Scientist: The target is an HTH iclR-type domain-containing protein, or possibly one domain of it: MNWLDRLSVRELRALRFLREKPQGASLKEISDSLGIPPSSAHGLMQKLLALNLVDKNGQGKYYLTKAGEQVLEKIGAIITG

The starting binder is an antibody Fv: VH: EVQLLESGGGLVQPGGSLRLSCAASGFTVSTNYVAWVRQAPGKGLEWVSRINGDSGNTHYADSVKGRFTISRDNSKNTLYLQMNSLRAEDTAVYYCAGEEPIYNPRRGYYDPQPLEHWGQGTLVTVSS VL: DIQMTQSPSSLSASVGDRVTITCRASQSIEDDLAWYQQKPGKAPKLLIYKASTLQTGVPSRFSGSGSGTEFSLTISGLQPDDFATYYCQQYLLAFLTFGQGTKVEIK

The predicted pose of the binder on its target:
């Protein structure tokens, strides 16, 4: 799967932000980090949930899945290569 | 001892609807991952849908998106599959299966887990 | 989606033989691979997870190996009870994907 064709810059920034938050992040924290409205952050998270690159716990915190970490590793390798 | 028991299968016409149930004991539907897997006669296993017990997030196979809905009733410890707009290719034995999430404290997320527990299946036949 | 391809689709072997079934993933799944055994008229049974870890109660004649995209299931000293169909499955993604199955027949 070619993630560079399927993910926007904002989506990648959200994944990078979540990598730094192993305890998870609220929608507000994601919204604030990316500098976008909460409704935009929600839509962005819905896409990432649907792709299984993030998941959400019972307290509404978002966290990076193992697949999400793989995507960031592959993109990091492309940048440094 | 974990037991998963499917019910609700039967004969239905194309375009019809059916609701499958999976009653669980020794396995808590509200905190675990639960899935439906189907097998057409003489064919292999095909994953249908999964619900995350913690968050209630759902995922569907493309072949059933928009037609099937996975849900649960935590007070009855029961998983459901609502099947609408049924087609002949939906004819299969439907299995309920479960996975117990394991938190990875090093990574801060749940490790992916295999389908450890399976029911015995219920047959759905879609025929004119 | 991650496609899983098993080989062979069927095989025949004698009791006591060593048989190997292979499974290839269309992209890396690291070691998030399971093997299931299914006998006629029964639900699948988990044999191996994390590519190589035996599920509790599974005989030691079963072993798994591989990582990334290529995996194998080996049965050392095939027994009559091992007549079944075997499936590999990736579980890295929530969109679980099974191989098409390998039927093992005892001569």
């Amino acid at each position: 799967m070619n993630w560079l064709d399927r993910l926007s810059v904002r989506e990648l920034r959200a994944l990078r932000f979540l990598r730094e938050k192993p305890q998870g992040a609220s929608l507000k924290e994601i919204s604030d980090s990316l500098g976008i409205p909460p409704s935009s952050a929600h839509g962005l998270m819905q896409k990432l949930l649907a792709l299984n690159l993030v998941d959400k716990n019972g307290q509404g915190k978002y966290y990076l899945t193992k697949a999400g970490e793989q995507v960031l590793e592959k993109i990091g390798a492309i940048i440094t290569g | 001892e974990v037991q998963l028991l499917e019910s609700g299968g039967g004969l239905v016409q194309p375009g019809g609807s059916l609701r499958l149930s999976c009653a669980a004991s020794g396995f808590t539907v509200s905190t675990n991952y639960v899935a439906w897997v189907r097998q057409a006669p003489g064919k292999g296993l095909e994953w249908v849908s999964r619900i995350n017990g913690d968050s209630g997030n759902t995922h569907y196979a493309d072949s059933v998106k928009g037609r099937f809905t996975i849900s649960r009733d935590n007070s009855k410890n029961t998983l459901y599959l609502q099947m609408n707009s049924l087609r002949a290719e939906d004819t299969a034995v439907y299995y309920c299966a479960g996975e117990e999430p394991i938190y990875n404290p090093r990574r801060g997320y749940y490790d992916p887990q295999p389908l450890e527990h399976w029911g015995q299946g219920t047959l759905v036949t879609v025929s004119s | 989606d991650i496609q899983m391809t098993q080989s062979p689709s069927s095989l025949s072997a004698s009791v006591g033989d060593r048989v190997t079934i292979t499974c290839r993933a269309s992209q890396s799944i690291e070691d998030d691979l399971a093997w299931y055994q299914q006998k006629p008229g029964k639900a699948p049974k988990l044999l191996i997870y994390k590519a190589s870890t035996l599920q509790t109660g599974v005989p030691s004649r079963f072993s798994g190996s591989g990582s990334g995209t290529e995996f194998s299931l080996t049965i050392s000293g095939l027994q009559p009870d091992d007549f079944a169909t075997y499936y590999c499955q990736q579980y890295l993604l929530a969109f679980l994907t099974f191989g098409q199955g390998t039927k093992v027949e005892i001569k």

Where does it sit?

Colleague: Every structure and outcome here comes from a prediction model, with no experimental check. Numbering runs sequentially along each chain, not by an antibody scheme. The site spans the target's helix around Leu49 and Leu51, the strands carrying Asp55 and Tyr63, and the helix starting near Lys66. The heavy chain's CDR-H1 and CDR-H2 hydrogen bond to target Asp55, while CDR-H3 lies over target Tyr63 to Glu69. The light chain surrounds target Lys66 with acidic residues and reaches Leu51 and Asn52 through CDR-L3.

Scientist: What does light Leu92→Trp, in CDR-L3, do?

Colleague: It ranks lower than the starting design, which stays our baseline. The leucine rests against target Lys66. With tryptophan, the complex has no reliable predicted arrangement, so crowding by the larger ring is only a guess.

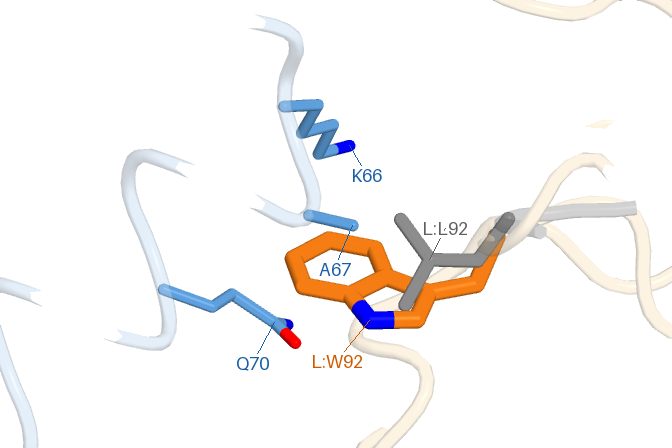
Light Leu92→Trp laid onto the earlier design's pose near target Lys66, Ala67 and Gln70, with the old side chain gray, the new one orange and target residues blue. Throughout, dashed lines are the polar contacts of just the one model drawn; the text counts only contacts that most of the models share.

Scientist: And light Phe95→Leu, in the same loop?

Colleague: Predicted affinity decreases. The phenylalanine makes a hydrophobic contact with target Leu51. Leucine is also hydrophobic but may cover that spot less well, though the variant's placement is too uncertain to tell.

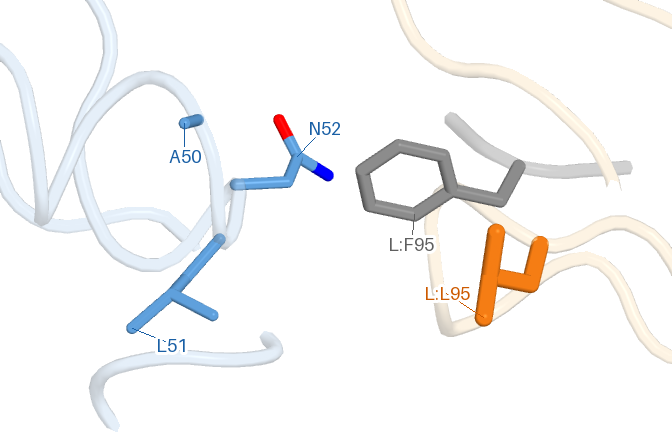
Light Phe95→Leu beside target Ala50, Leu51 and Asn52.

Scientist: What about light Glu30→Trp with light Asp32→Thr, both in CDR-L1?

Colleague: The pair scores below the baseline. Both original residues form salt bridges with target Lys66, and Glu30 also hydrogen bonds to target Gln70. The variant removes their charges, adds bulk and has no dependable docking. Neither mutation can be blamed individually.

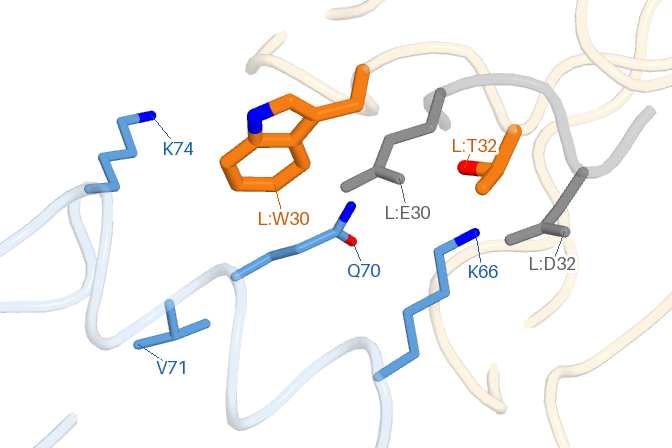
Light Glu30→Trp and Asp32→Thr with target Lys66, Gln70, Val71 and Lys74.

Scientist: How does heavy Tyr110→Phe, in CDR-H3, fare?

Colleague: The calculation disfavors it, and the binder's position becomes uncertain. The tyrosine lies against target Tyr63. Phenylalanine keeps the ring and loses only the hydroxyl, so that contact doesn't explain the result.

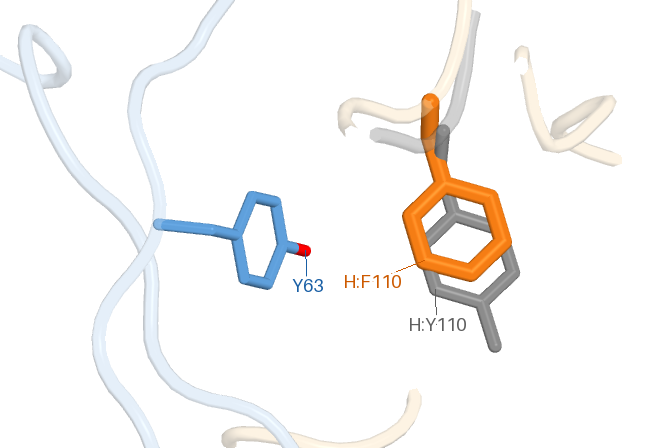
Heavy Tyr110→Phe next to target Tyr63.

Scientist: Staying in that loop, heavy Arg107→His?

Colleague: That is expected to reduce affinity, so the baseline stands. Arginine forms a salt bridge with target Glu69, whereas histidine is shorter and mostly neutral. With no trustworthy structure for the variant, we can't tell whether the lost charge or the new ring matters.

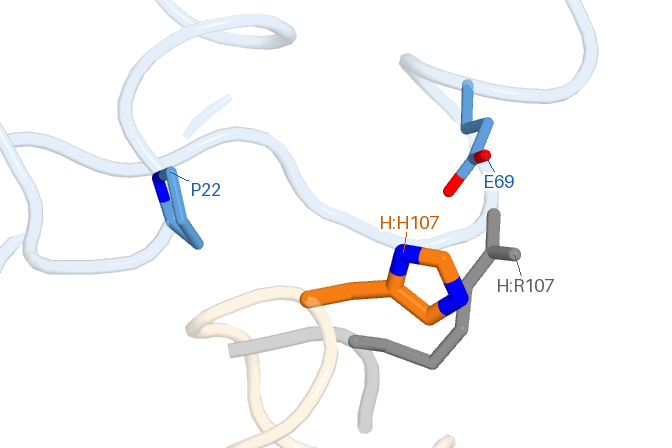
Heavy Arg107→His with target Pro22 and Glu69.

Scientist: What happens with light Glu30→Thr?

Colleague: Predicted affinity increases greatly, and this becomes the baseline. Glutamate pairs with target Lys66 and bonds to Gln70, but also sits near the like charge of target Glu73. Threonine hydrogen bonds to Lys66 and nestles against it and Gln70. A small, neutral side chain plausibly relieves the repulsion while keeping a polar link. Light Leu92 and Leu93 also gain contact with target Ala67 and Asn52 respectively, though heavy Tyr109 leaves target Tyr63.

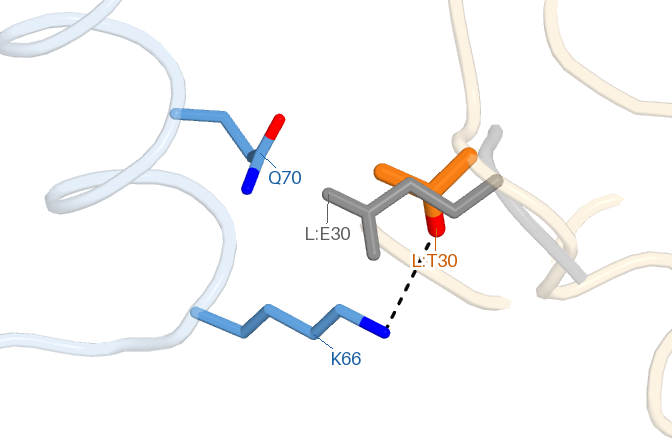
Light Glu30→Thr beside target Lys66 and Gln70.

Scientist: On that baseline, what about heavy Tyr109→His, in CDR-H3?

Colleague: It ranks far lower. Tyrosine lies across target Thr65, Lys66 and Glu69, hydrogen bonding to the glutamate. Histidine instead touches target Tyr63 and bonds to the backbone of target Pro22. Heavy Asp54, heavy Ser55 and light Thr30 all lose hydrogen bonds, suggesting that the larger ring helps seat the whole interface.

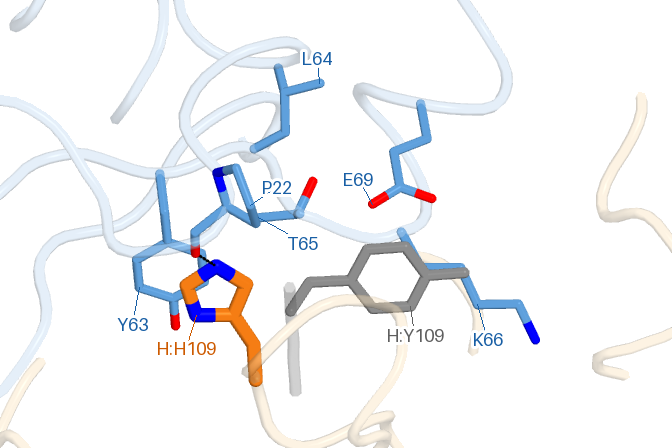
Heavy Tyr109→His among target Pro22, Tyr63, Thr65, Lys66 and Glu69.

Scientist: And heavy Pro101→Glu with heavy Arg107→Tyr, both in CDR-H3?

Colleague: Together they are strongly disfavored, with no convincing model of the complex. The proline has no lasting contact with the target, and the arginine pairs with target Glu69. The loop becomes more negative and perhaps changes shape, but the effects can't be separated.

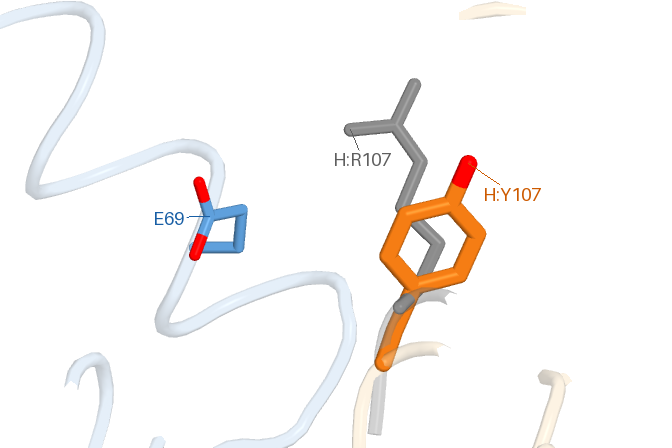
Heavy Arg107→Tyr near target Glu69.

Scientist: How about light Phe95→Tyr?

Colleague: This variant scores below the baseline. Tyrosine keeps the contact with target Leu51, adds one with Ala50 and hydrogen bonds to that alanine's backbone. However, light Leu93 loses touch with target Asn52. Accommodating the hydroxyl may shift the loop, so an added hydrogen bond need not be a net gain.

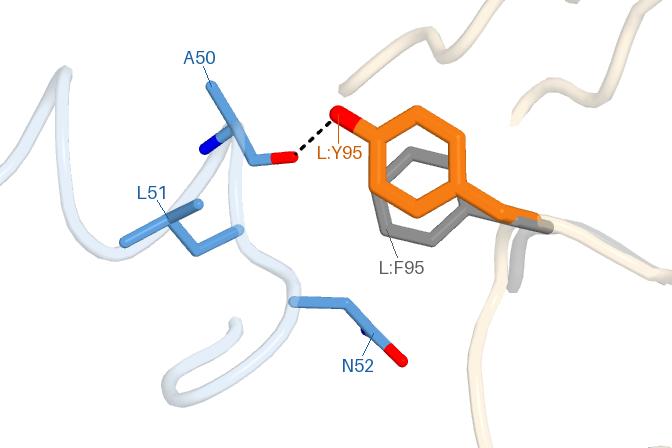
Light Phe95→Tyr beside target Ala50, Leu51 and Asn52.

Scientist: What does heavy Arg107→Ala give?

Colleague: It ranks higher and joins light Thr30 in the baseline. The salt bridge to target Glu69 disappears, and alanine makes no persistent contact, so the contacts don't account for the gain. Exposed salt bridges often contribute little. This position may simply prefer a small side chain, which would also fit the histidine and tyrosine variants.

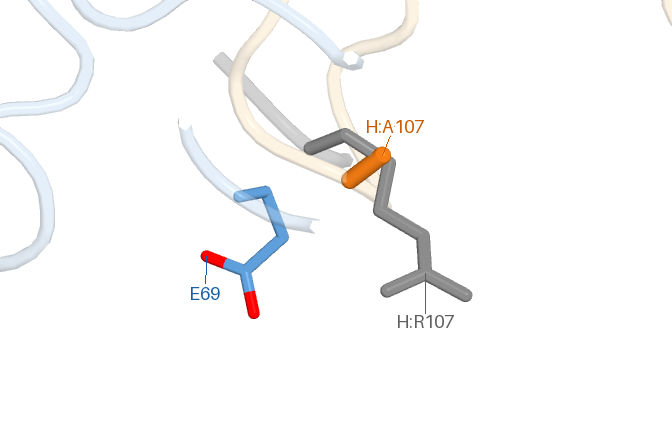
Heavy Arg107→Ala near target Glu69.

Scientist: With those carried forward, how does light Leu92→Trp do?

Colleague: The calculation disfavors it. Leucine touches target Lys66 and Ala67. Tryptophan keeps Ala67 and hydrogen bonds to target Gln70, but leaves Lys66. Light Thr30 also stops nestling against Lys66 and Gln70, and light Leu93 comes away from Ala67. In this setting, the ring seems to make its contacts at its neighbors' expense.

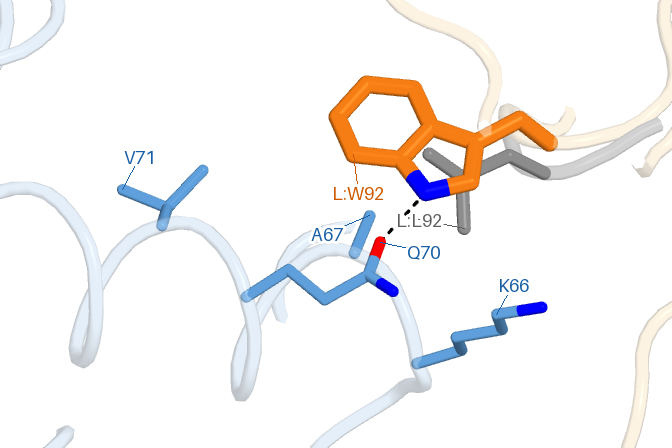
Light Leu92→Trp with target Lys66, Ala67, Gln70 and Val71.

Scientist: And heavy Pro101→Lys together with light Leu92→Trp?

Colleague: The combination is expected to enhance affinity, and both mutations enter the baseline. Lysine reaches out to hydrogen bond with target Tyr63, where proline offers nothing steady. Tryptophan now retains both target Lys66 and Ala67 while bonding to Gln70, although light Thr30 loses contact with that glutamine. Since tryptophan alone ranks lower on the same baseline, adding lysine makes the difference, perhaps by adjusting how the binder sits. We don't know how lysine would do alone.

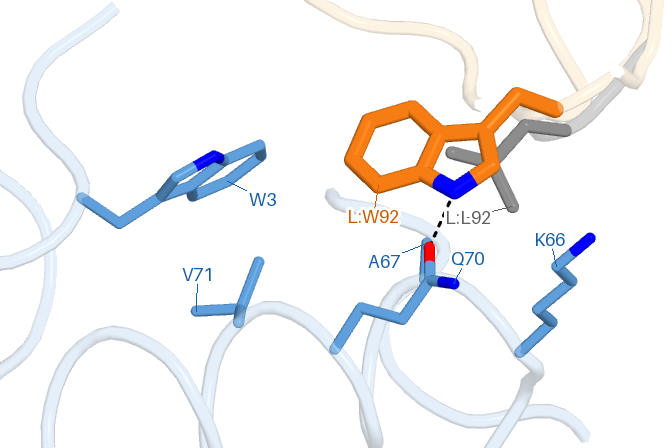
Light Leu92→Trp with target Trp3, Lys66, Ala67, Gln70 and Val71.

Scientist: What about heavy Tyr103→Trp, in CDR-H3?

Colleague: Predicted affinity is essentially unchanged, so the baseline keeps tyrosine. That residue only grazes target Pro22, while the larger tryptophan settles against it. Extra contact at this edge of the site apparently adds little.

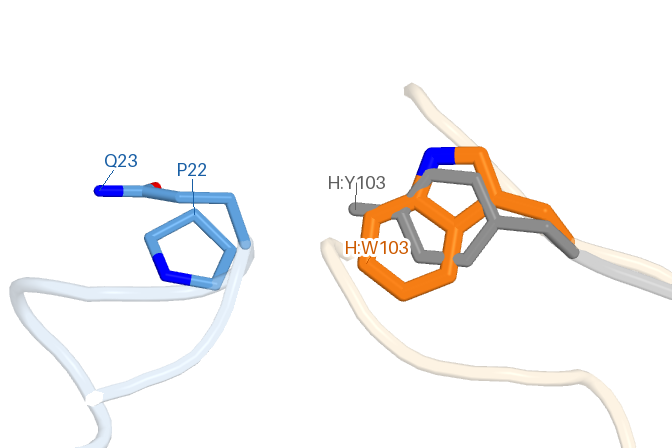
Heavy Tyr103→Trp near target Pro22 and Gln23.

Scientist: How does heavy Asp54→Gln, in CDR-H2, do with heavy Tyr109→His?

Colleague: That variant ranks lower. Glutamine touches target Asn57 and Gly58 but lacks the aspartate's hydrogen bond to the Gly58 backbone. Histidine keeps only target Lys66, giving up the tyrosine's contacts with Thr65 and Glu69. This agrees with the earlier histidine result, but either mutation could contribute.

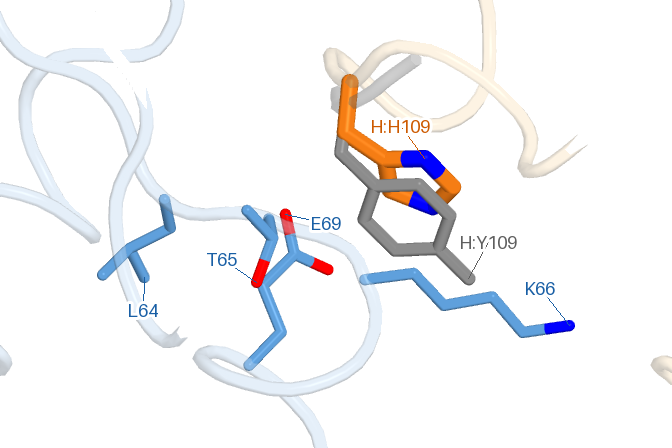
Heavy Tyr109→His with target Leu64, Thr65, Lys66 and Glu69.

Scientist: And heavy Ser55→His, in CDR-H2, with light Asp31→Trp, in CDR-L1?

Colleague: Predicted affinity decreases sharply. The serine fits against target Lys56 and Asn57 and bonds to the Lys56 backbone, while the aspartate forms a salt bridge with target Lys66. Rings could disrupt either spot, but the variant has no well-defined placement to show which.

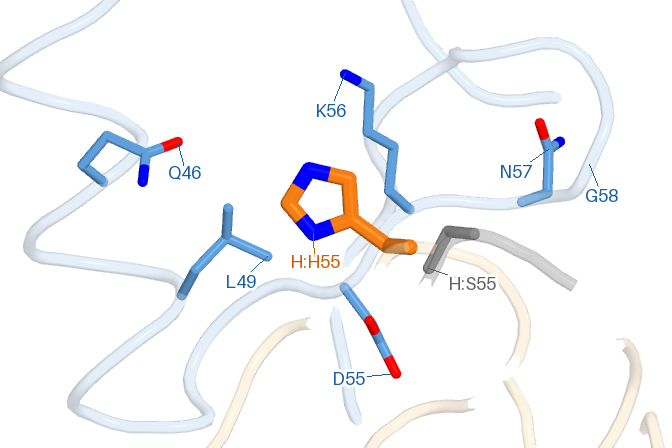
Heavy Ser55→His near target Leu49, Asp55, Lys56, Asn57 and Gly58.

Scientist: What about heavy Asp54→Asn with light Ser28→Tyr, in CDR-L1?

Colleague: They score far below the baseline, and the docking is unreliable. The aspartate touches target Asn57 and bonds to the Gly58 backbone, while the serine has no regular target contact. Neutral asparagine may accept that bond less well, or tyrosine may disturb its own loop. The cause remains open.

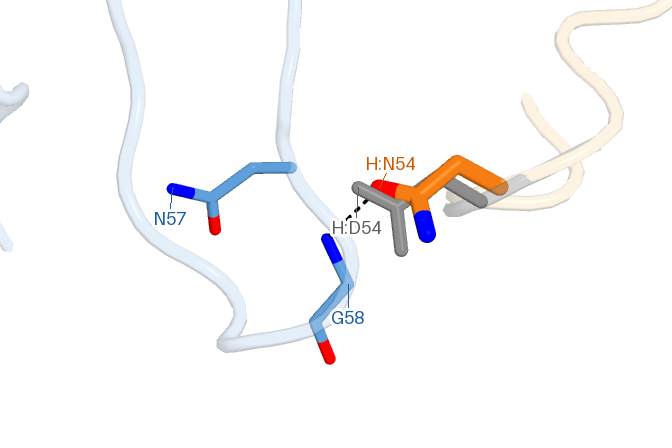
Heavy Asp54→Asn beside target Asn57 and Gly58.

Scientist: Which design comes out best overall?

Colleague: The one carrying heavy Pro101→Lys and Arg107→Ala with light Glu30→Thr and Leu92→Trp. It ranks far higher than the start, and its interface is predicted with confidence.

Its sequence is: VH: EVQLLESGGGLVQPGGSLRLSCAASGFTVSTNYVAWVRQAPGKGLEWVSRINGDSGNTHYADSVKGRFTISRDNSKNTLYLQMNSLRAEDTAVYYCAGEEKIYNPRAGYYDPQPLEHWGQGTLVTVSS VL: DIQMTQSPSSLSASVGDRVTITCRASQSITDDLAWYQQKPGKAPKLLIYKASTLQTGVPSRFSGSGSGTEFSLTISGLQPDDFATYYCQQYWLAFLTFGQGTKVEIK

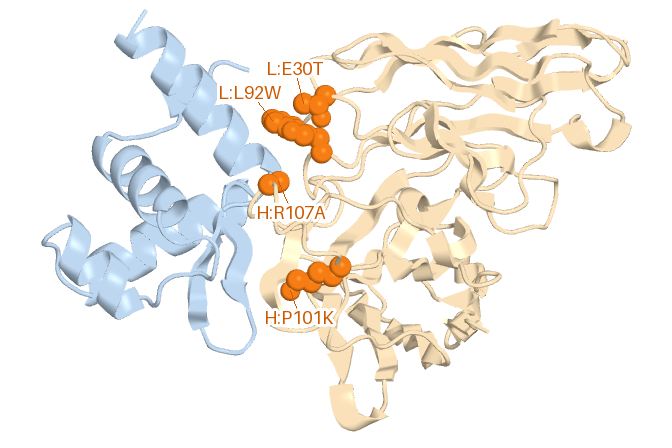
The whole final complex, with the target pale blue, the binder pale orange and side chains that differ from the start as orange spheres.

Scientist: So what does this target want from a binder?

Colleague: The predictions favor a close fit around target Lys66. Light Asp31 and Asp32 supply negative charge, while heavy Tyr109 and Pro112 lie against it. Light position 30, near target Glu73, does better with small, neutral threonine than with another acid.

At target Tyr63, they favor tyrosine at heavy 110 and a long hydrogen bond donor, lysine, at heavy 101. Tryptophan at light 92 covers target Lys66, Ala67 and Gln70, but is favored only alongside that lysine. Heavy 107 does best with alanine and needs no salt bridge.

Along target Asp55 to Gly58, the modelled interface rests on hydrogen bonds from heavy Tyr33, Asn52, Asp54, Ser55 and Asn57. Heavy His59 bonds to the backbone of target Leu49, and light Ala94 to target Asn52. The evidence for keeping heavy Asp54 and Ser55 and light Asp31 and Asp32 comes only from paired mutations, so it is tentative.

The calculations argue against histidine at heavy 107 or 109, phenylalanine at heavy 110, and leucine or tyrosine in place of light Phe95, even though that phenylalanine has no steady contact in the final model. They favor new contacts where the neighboring ones largely survive.